Side-chain replacements in a nanobody against TusD

The target is sulfurtransferase complex subunit TusD from Aliidiomarina: MASFTLIIQHGPHQGHHSYSALQFAKAALQKQHEIKQVFFYGDAVQHGNALAHRPGDEQDSGALWQAFAEQHGIELVICATVGARHGVVPANDLPDFAQGNLTPGYQAGGLAEYMAAQAESDHLVQF

Starting nanobody, numbered sequentially along the chain: QVQLVESGGGLVQAGGSLKVSCAASGRTSGILIMAWFRQAPGKEREFVSGIFGGIDTFYADSVKGRFTISRDNTKNTVSLQMDSLKPEDTAVYYCAAGVARTPRDDLSGKSWYWGQGTQVTVSS

Predicted structure:
């Protein structure tokens, strides 16, 4: 049994990176490994954008990750600083936008708070 | 595969400044995270500051506004400028590197590498 932190750096519509990460996570769980955290950085913060529209696309990576994480109790974290830079903000973070636009099941968190947990993982894998 | 060497520690009076540096060598191409941790006697190791993706800096609340992390153009050396030092900043400061591999890489190796630490002592 090994523990993994997955770092996703490509946007939900940028190639197959997010889908590949999801398949990796599923395979890791099937082999009785642990996914400690899935961390979304750079363009990948858009996975948590509830306002993102995908015309005609059945493979909504943001929703696929949401469902997978809910099923397995996996923490989905977007980088709060990069999220804000890209227009993805949680509820009650900005007074003018009390509801925010962060998809349920995702958390916006500071790198400092999550870095210690990432340093405790056996493996750091990026997509 | 990654070696980290800290330097620049020492003794300084409260209110003073000190700069610690970390040089990375070996197979550095996969380093995603460069960070500083510290450990005071009898305490757990705690996060201080870091650089993610070579660009984004972040700080523990206890050092925000007093410490500044930076890297050189090659991103092989990371420095921590520590201003307005307090006796509670006394600790061994460790450099850490998080190597993010892809599924195509050999995943059997470590992802986290640590330096030997450098002592910072702040006297009143």
């Amino acid at each position: 049994m090994a523990s993994f932190t997955l770092i996703i750096q490509h946007g939900p519509h940028q190639g197959h990176h997010s889908y590949s990460a999801l398949q990796f996570a599923k395979a890791a769980l099937q082999k009785q490994h642990e996914i400690k955290q899935v961390f979304f950085y750079g363009d990948a913060v858009q996975h948590g954008n509830a306002l993102a529209h995908r015309p005609g696309d059945e493979q909504d990576s943001g929703a696929l990750w949401q469902a997978f994480a809910e099923q397995h109790g996996i923490e989905l974290v977007i980088c709060a600083t990069v999220g804000a830079r890209h227009g993805v903000v949680p509820a009650n973070d900005l007074p003018d936008f009390a509801q925010g636009n962060l998809t349920p099941g995702y958390q916006a968190g500071g790198l400092a708070e999550y870095m210690a947990a990432q340093a405790e993982s056996d493996h750091l894998v990026q997509f | 595969q990654v070696q980290l060497v800290e330097s620049g520690g020492g003794l300084v009076q409260a209110g003073g400044s000190l700069k610690v540096s970390c040089a990375a060598s070996g197979r550095t191409s996969g380093i995603l995270i460069m960070a500083w941790f510290r450990q005071a006697p009898g305490k757990e190791r705690e996060f201080v500051s870091g650089i993610f993706g070579g660009i984004d800096t972040f700080y523990a609340d206890s050092v925000k506004g007093r410490f500044t992390i930076s890297r050189d153009n090659t991103k092989n050396t990371v420095s921590l400028q520590m201003d307005s030092l307090k006796p509670e900043d006394t600790a061994v400061y460790y450099c850490a590197a998080g190597v993010a591999r892809t599924p195509r890489d050999d995943l059997s190796g470590k992802s986290w590498y640590w330096g030997q630490g450098t002592q910072v002592t702040v006297s009143s």

All structures here are computer models, and every effect on binding is predicted from them rather than measured.

The first mutant carries S111M in CDR3, where the serine lies against the target's His123 and Leu124 and hydrogen-bonds to the Leu124 backbone. It underperforms the starting design in silico by a wide margin. The modelling finds no reliable binding arrangement, so the new contacts are unknown. Methionine is longer and has no hydroxyl, which probably suits this spot beside the target's backbone poorly.

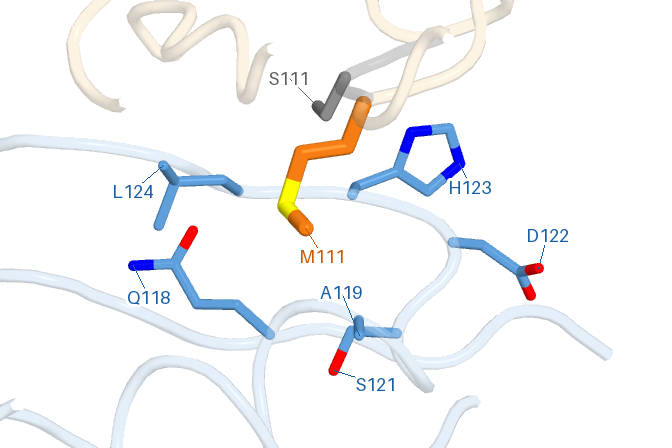
S111M with target residues Asp122, His123 and Leu124, showing the old side chain in gray, the new one in orange and the target in blue. Each close-up shows one of several predicted models, with close polar atoms joined by dashes; the text goes by what most predictions agree on, which may be fewer bonds.

R101L changes a CDR3 residue whose backbone pairs with that of the target's Leu124 and Gln126. The predicted result is level with the start. Leucine keeps the pairing, although the neighboring Ala100 loses its hydrogen bond to the target's Gln126. A contact made through the main chain can evidently survive a very different side chain.

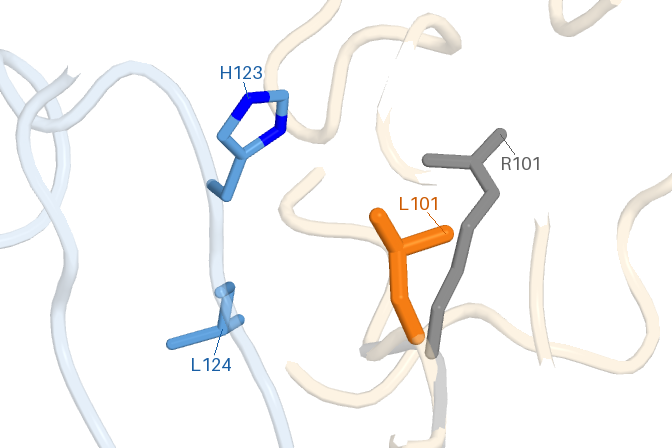
R101L near the target's His123 and Leu124.

Nearby, Pro103 rests on the target's Phe24, Val125 and Phe127. Its replacement in P103L makes no appreciable difference in silico. Leucine gives up Val125 but still meets both phenylalanines, which may be enough.

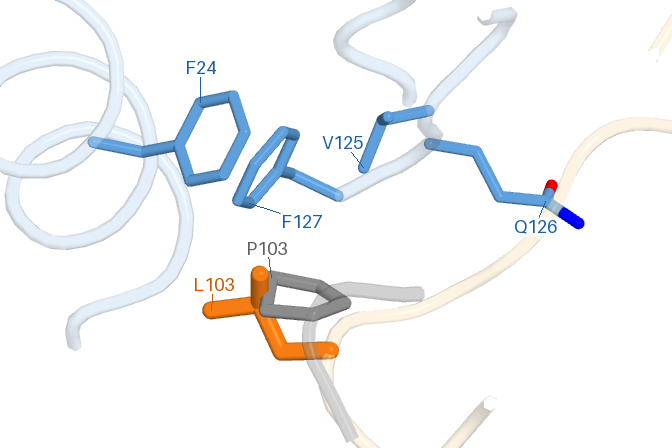
P103L with the target's Phe24, Val125 and Phe127.

In CDR1, I33L swaps an isoleucine that touches the target's Met115 for its isomer. This mutant severely underperforms the start in silico. Leucine still reaches Met115, while the nanobody's Ala100 loses its hydrogen bond to the target's Gln126. That bond also disappeared harmlessly with R101L, so the contacts do not explain the drop.

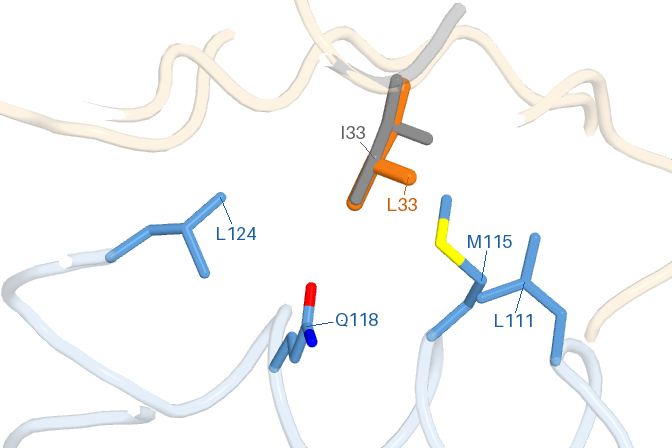
I33L among the target's Leu111, Met115, Gln118 and Leu124.

V99I enlarges a CDR3 valine that only grazes the target's Leu124. The mutant underperforms in silico, leaving the starting design as the current lead. Isoleucine makes the same faint contact, so the interface offers no clear cause; the extra carbon might crowd the loop itself.

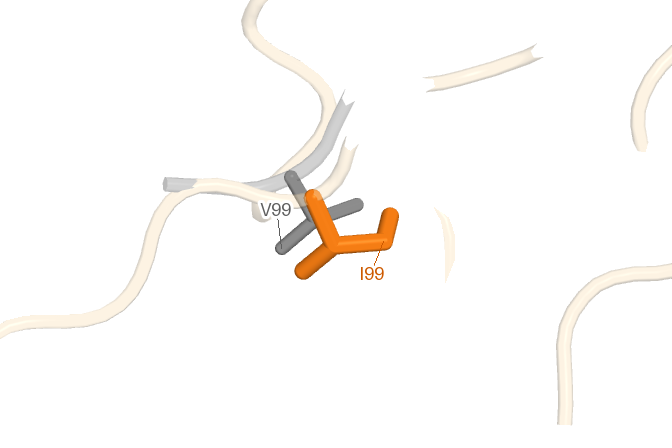
V99I, with no target residue close enough to be drawn.

F52Y adds a hydroxyl to a CDR2 ring that sits against the target's Ile7, Phe39, Tyr41 and Leu111. It outperforms the start in silico and becomes the current lead. Tyrosine keeps Phe39 and Tyr41, trades Ile7 and Leu111 for Met115 and Gln118, and hydrogen-bonds to Gln118 and, through its backbone, to Tyr41. The nanobody's Trp112 meanwhile loses touch with Met115. The gain probably comes from a ring that covers nonpolar surface while also offering a polar partner to Gln118.

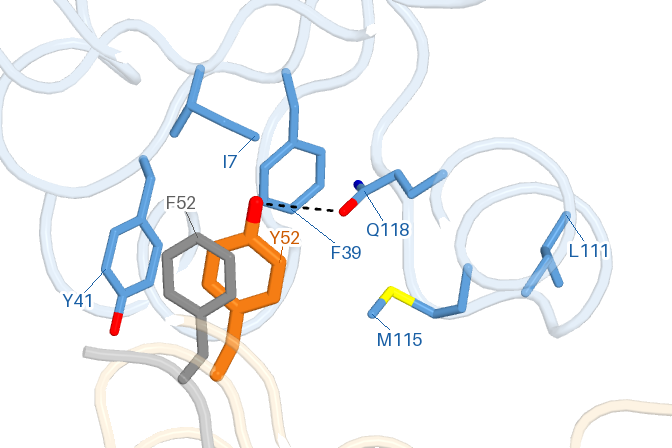
F52Y with the target's Phe39, Tyr41, Met115 and Gln118.

F58A removes another CDR2 ring. At the start, Phe58 lay on the target's Leu111, Ala112 and Met115, but in the current lead it contacts Cys79 instead. The mutant greatly outperforms that lead in silico and takes its place, so both F52Y and F58A are carried forward. Alanine nestles against Leu111 and Ala112, and the framework's Phe47 gains the target's Ala116, though a salt bridge from the nanobody's Lys110 to the target's Asp122 is lost. A plausible reading is that the ring was in the way and a methyl group lets this helix sit closer.

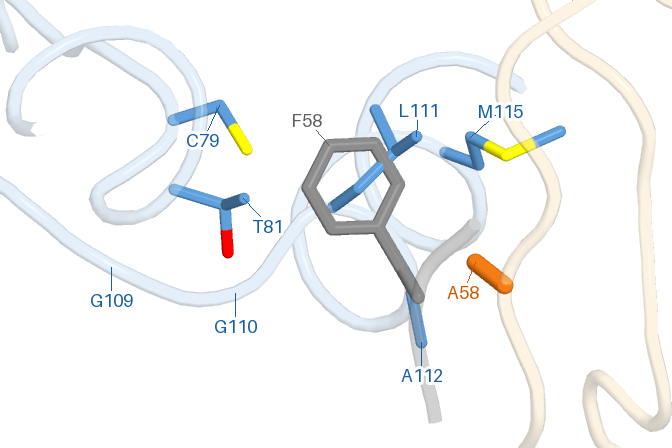
F58A with the target's Cys79, Leu111, Ala112 and Met115.

Y52W replaces the tyrosine, which now touches the target's Phe39, Tyr41, Leu111, Met115 and Gln118. In silico, the mutant matches the current lead and is not adopted. Tryptophan reaches Ile7 and keeps the hydrogen bond to Gln118, but loses the backbone bond to Tyr41. Like tyrosine, it combines an aromatic face with a hydrogen-bond donor, which may explain the tie.

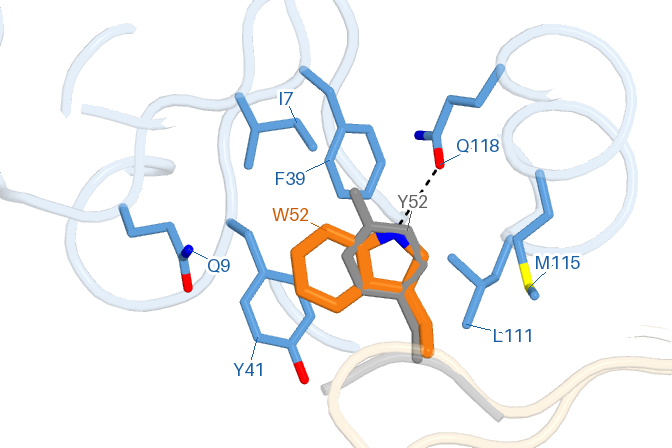
Y52W with the target's Ile7, Phe39, Tyr41 and Gln118.

P103D puts a negative charge where the nanobody's proline meets the target's Phe24, Val125 and Phe127. Predicted performance holds steady. Aspartate, like leucine earlier, contacts the phenylalanines but not Val125. Tolerance of such different residues suggests that the position is partly open to water.

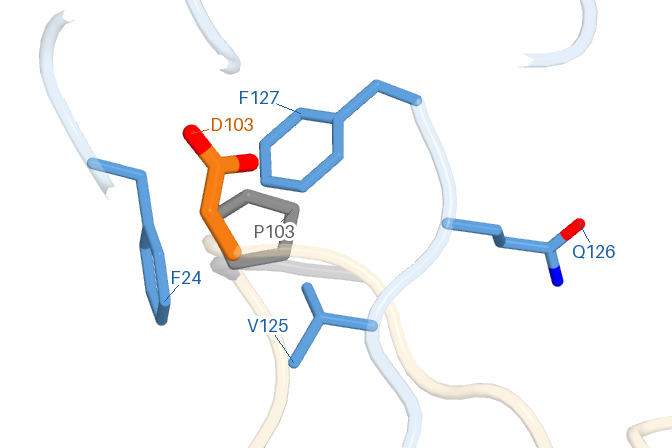
P103D beside the target's Phe24, Val125 and Phe127.

G109Y adds a ring to a CDR3 glycine whose backbone hydrogen-bonds to the target's His123. The mutant is on a par with the current lead in silico. That bond persists, and the nanobody's Lys110 regains its salt bridge to Asp122. However, its Tyr52 and Leu107 lose their backbone bonds to the target's Tyr41 and His123, respectively, and its Asp56 no longer packs against Tyr41. The new ring finds no partner, and the other shifts may cancel.

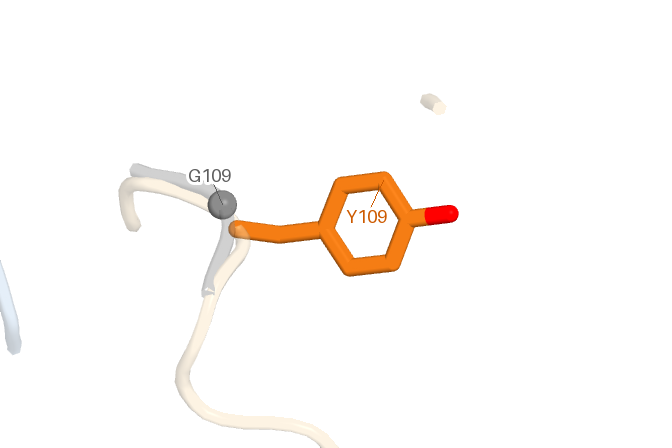
G109Y, with no target residue near enough to appear.

Tyr59 in CDR2 only brushes the target's Ala112. With Y59L, the computed outcome is essentially unchanged. Leucine is just as marginal a contact, so the ring seems to contribute little to the interface.

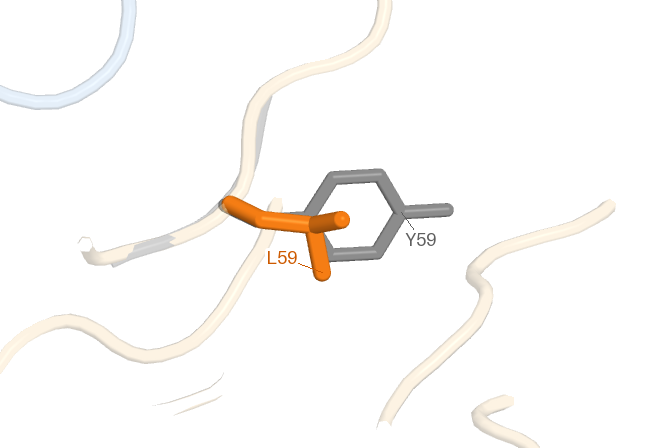
Y59L, shown without target residues because none is close.

Y52T puts a short hydroxyl-bearing side chain in place of the ring that spans the target's Phe39, Tyr41, Leu111, Met115 and Gln118. It heavily underperforms the current lead in silico. Threonine only skims Tyr41, Leu111 and Met115, and the hydrogen bonds are gone. A hydroxyl apparently does little without a ring to fill the space and carry it to Gln118.

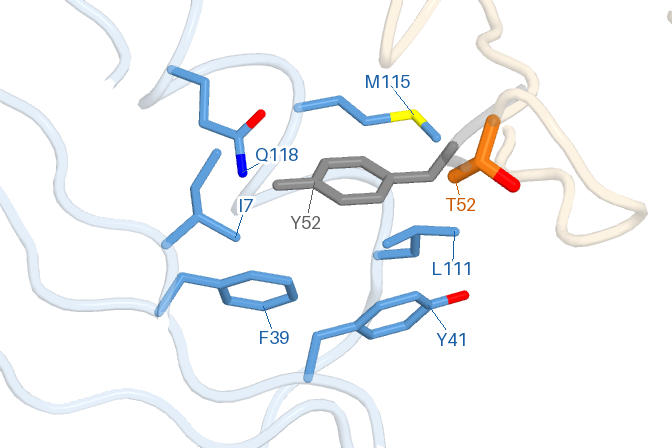
Y52T with the target's Tyr41, Leu111, Met115 and Gln118.

I55T makes a CDR2 residue with no consistent target contact more polar. The mutant performs much like the current lead in silico. Threonine comes just within reach of the target's Tyr41, probably too lightly to matter.

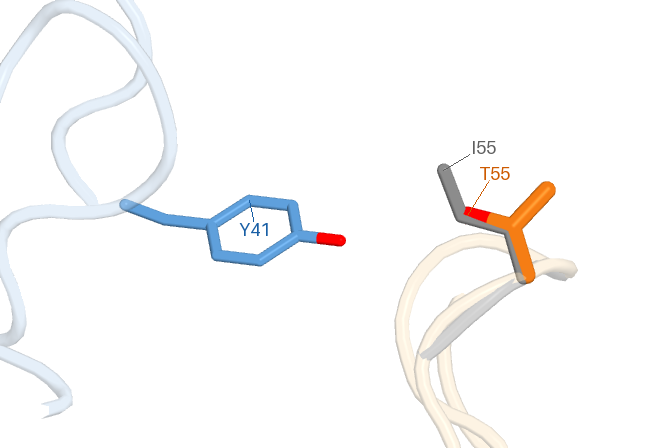
I55T near the target's Tyr41.

Y59T returns to the nanobody tyrosine at the fringe of the target's Ala112. The prediction is a tie with the current lead. Threonine keeps the same glancing contact, and with aromatic, aliphatic and polar residues faring alike, this position looks peripheral.

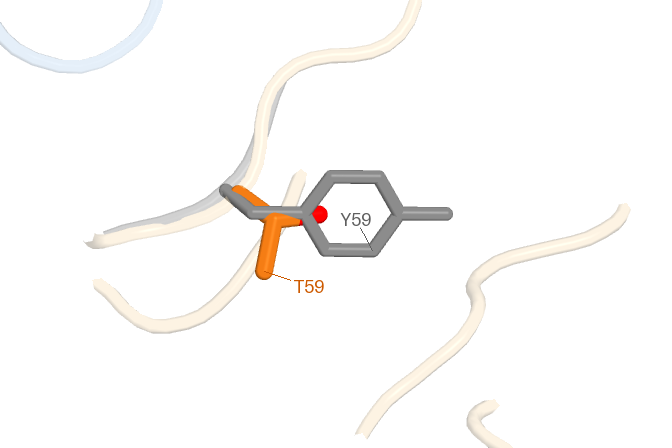
Y59T, with no target residue in drawing range.

L107I alters a CDR3 leucine that lies against the target's Phe24 and Val125 and bonds through its backbone to His123. The replacement is neutral in silico. Isoleucine keeps Phe24 and His123 but loses Val125, and the nanobody's Ser111 loses a backbone bond to the target's Asp122. The retained contacts appear sufficient.

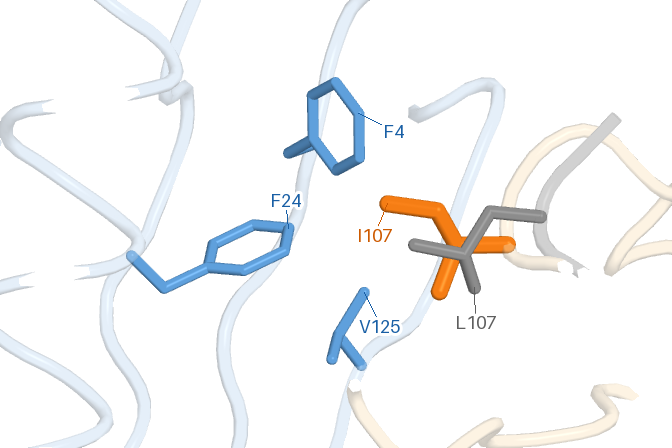
L107I with the target's Phe4, Phe24 and Val125.

Y52Q substitutes a flexible amide for the tyrosine that covers the target's Phe39, Tyr41, Leu111 and Met115 and hydrogen-bonds to Gln118. In silico it underperforms the current lead by a large margin. Glutamine holds on to Tyr41 alone, including the backbone bond. Together with threonine, it suggests that polarity cannot make up for the missing aromatic surface.

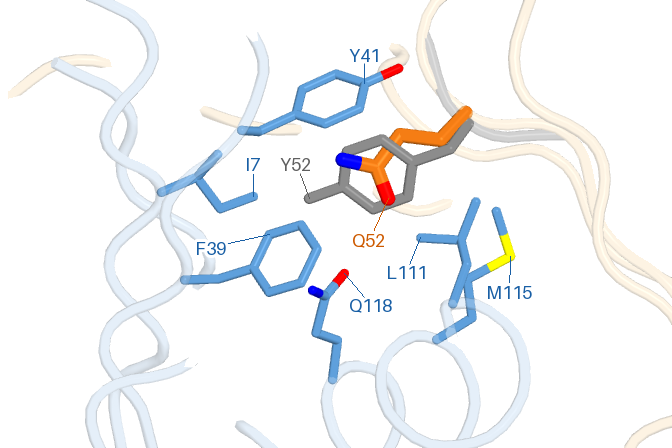
Y52Q with the target's Phe39, Tyr41, Met115 and Gln118.

The best design overall carries F52Y and F58A. It far outperforms the start in silico, and its interface is modelled with confidence. Its sequence is: QVQLVESGGGLVQAGGSLKVSCAASGRTSGILIMAWFRQAPGKEREFVSGIYGGIDTAYADSVKGRFTISRDNTKNTVSLQMDSLKPEDTAVYYCAAGVARTPRDDLSGKSWYWGQGTQVTVSS

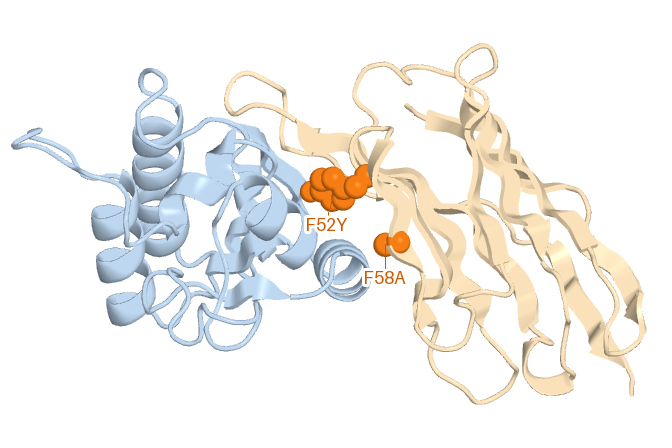
The final complex, with the target in pale blue, the nanobody in pale orange and the side chains changed by F52Y and F58A as orange spheres.

Against TusD, the predictions favor a large aromatic residue at nanobody position 52, preferably tyrosine or tryptophan, to cover the target's Phe39, Tyr41, Leu111 and Met115 and hydrogen-bond to Gln118. Alongside Tyr52, they favor a small residue, alanine, at position 58, facing the target's Leu111 and Ala112. The nanobody's Phe37, Phe47 and Trp112 lie along the same target helix and its Asp56 bonds to the target's Tyr41, though none of these was varied.

CDR3 holds the target's stretch from Asp122 to Gln126 largely through backbone hydrogen bonds, with the small, polar Ser111 set close against it, while Pro103 and Leu107 cover the target's Phe24 and Val125. Nanobody positions 55, 59, 101, 103, 107 and 109 tolerate the replacements tried but gain nothing from them. The models argue against non-aromatic polar residues at 52, a bulky ring at 58 and methionine at 111, and against even the conservative replacements tried for Ile33 and Val99.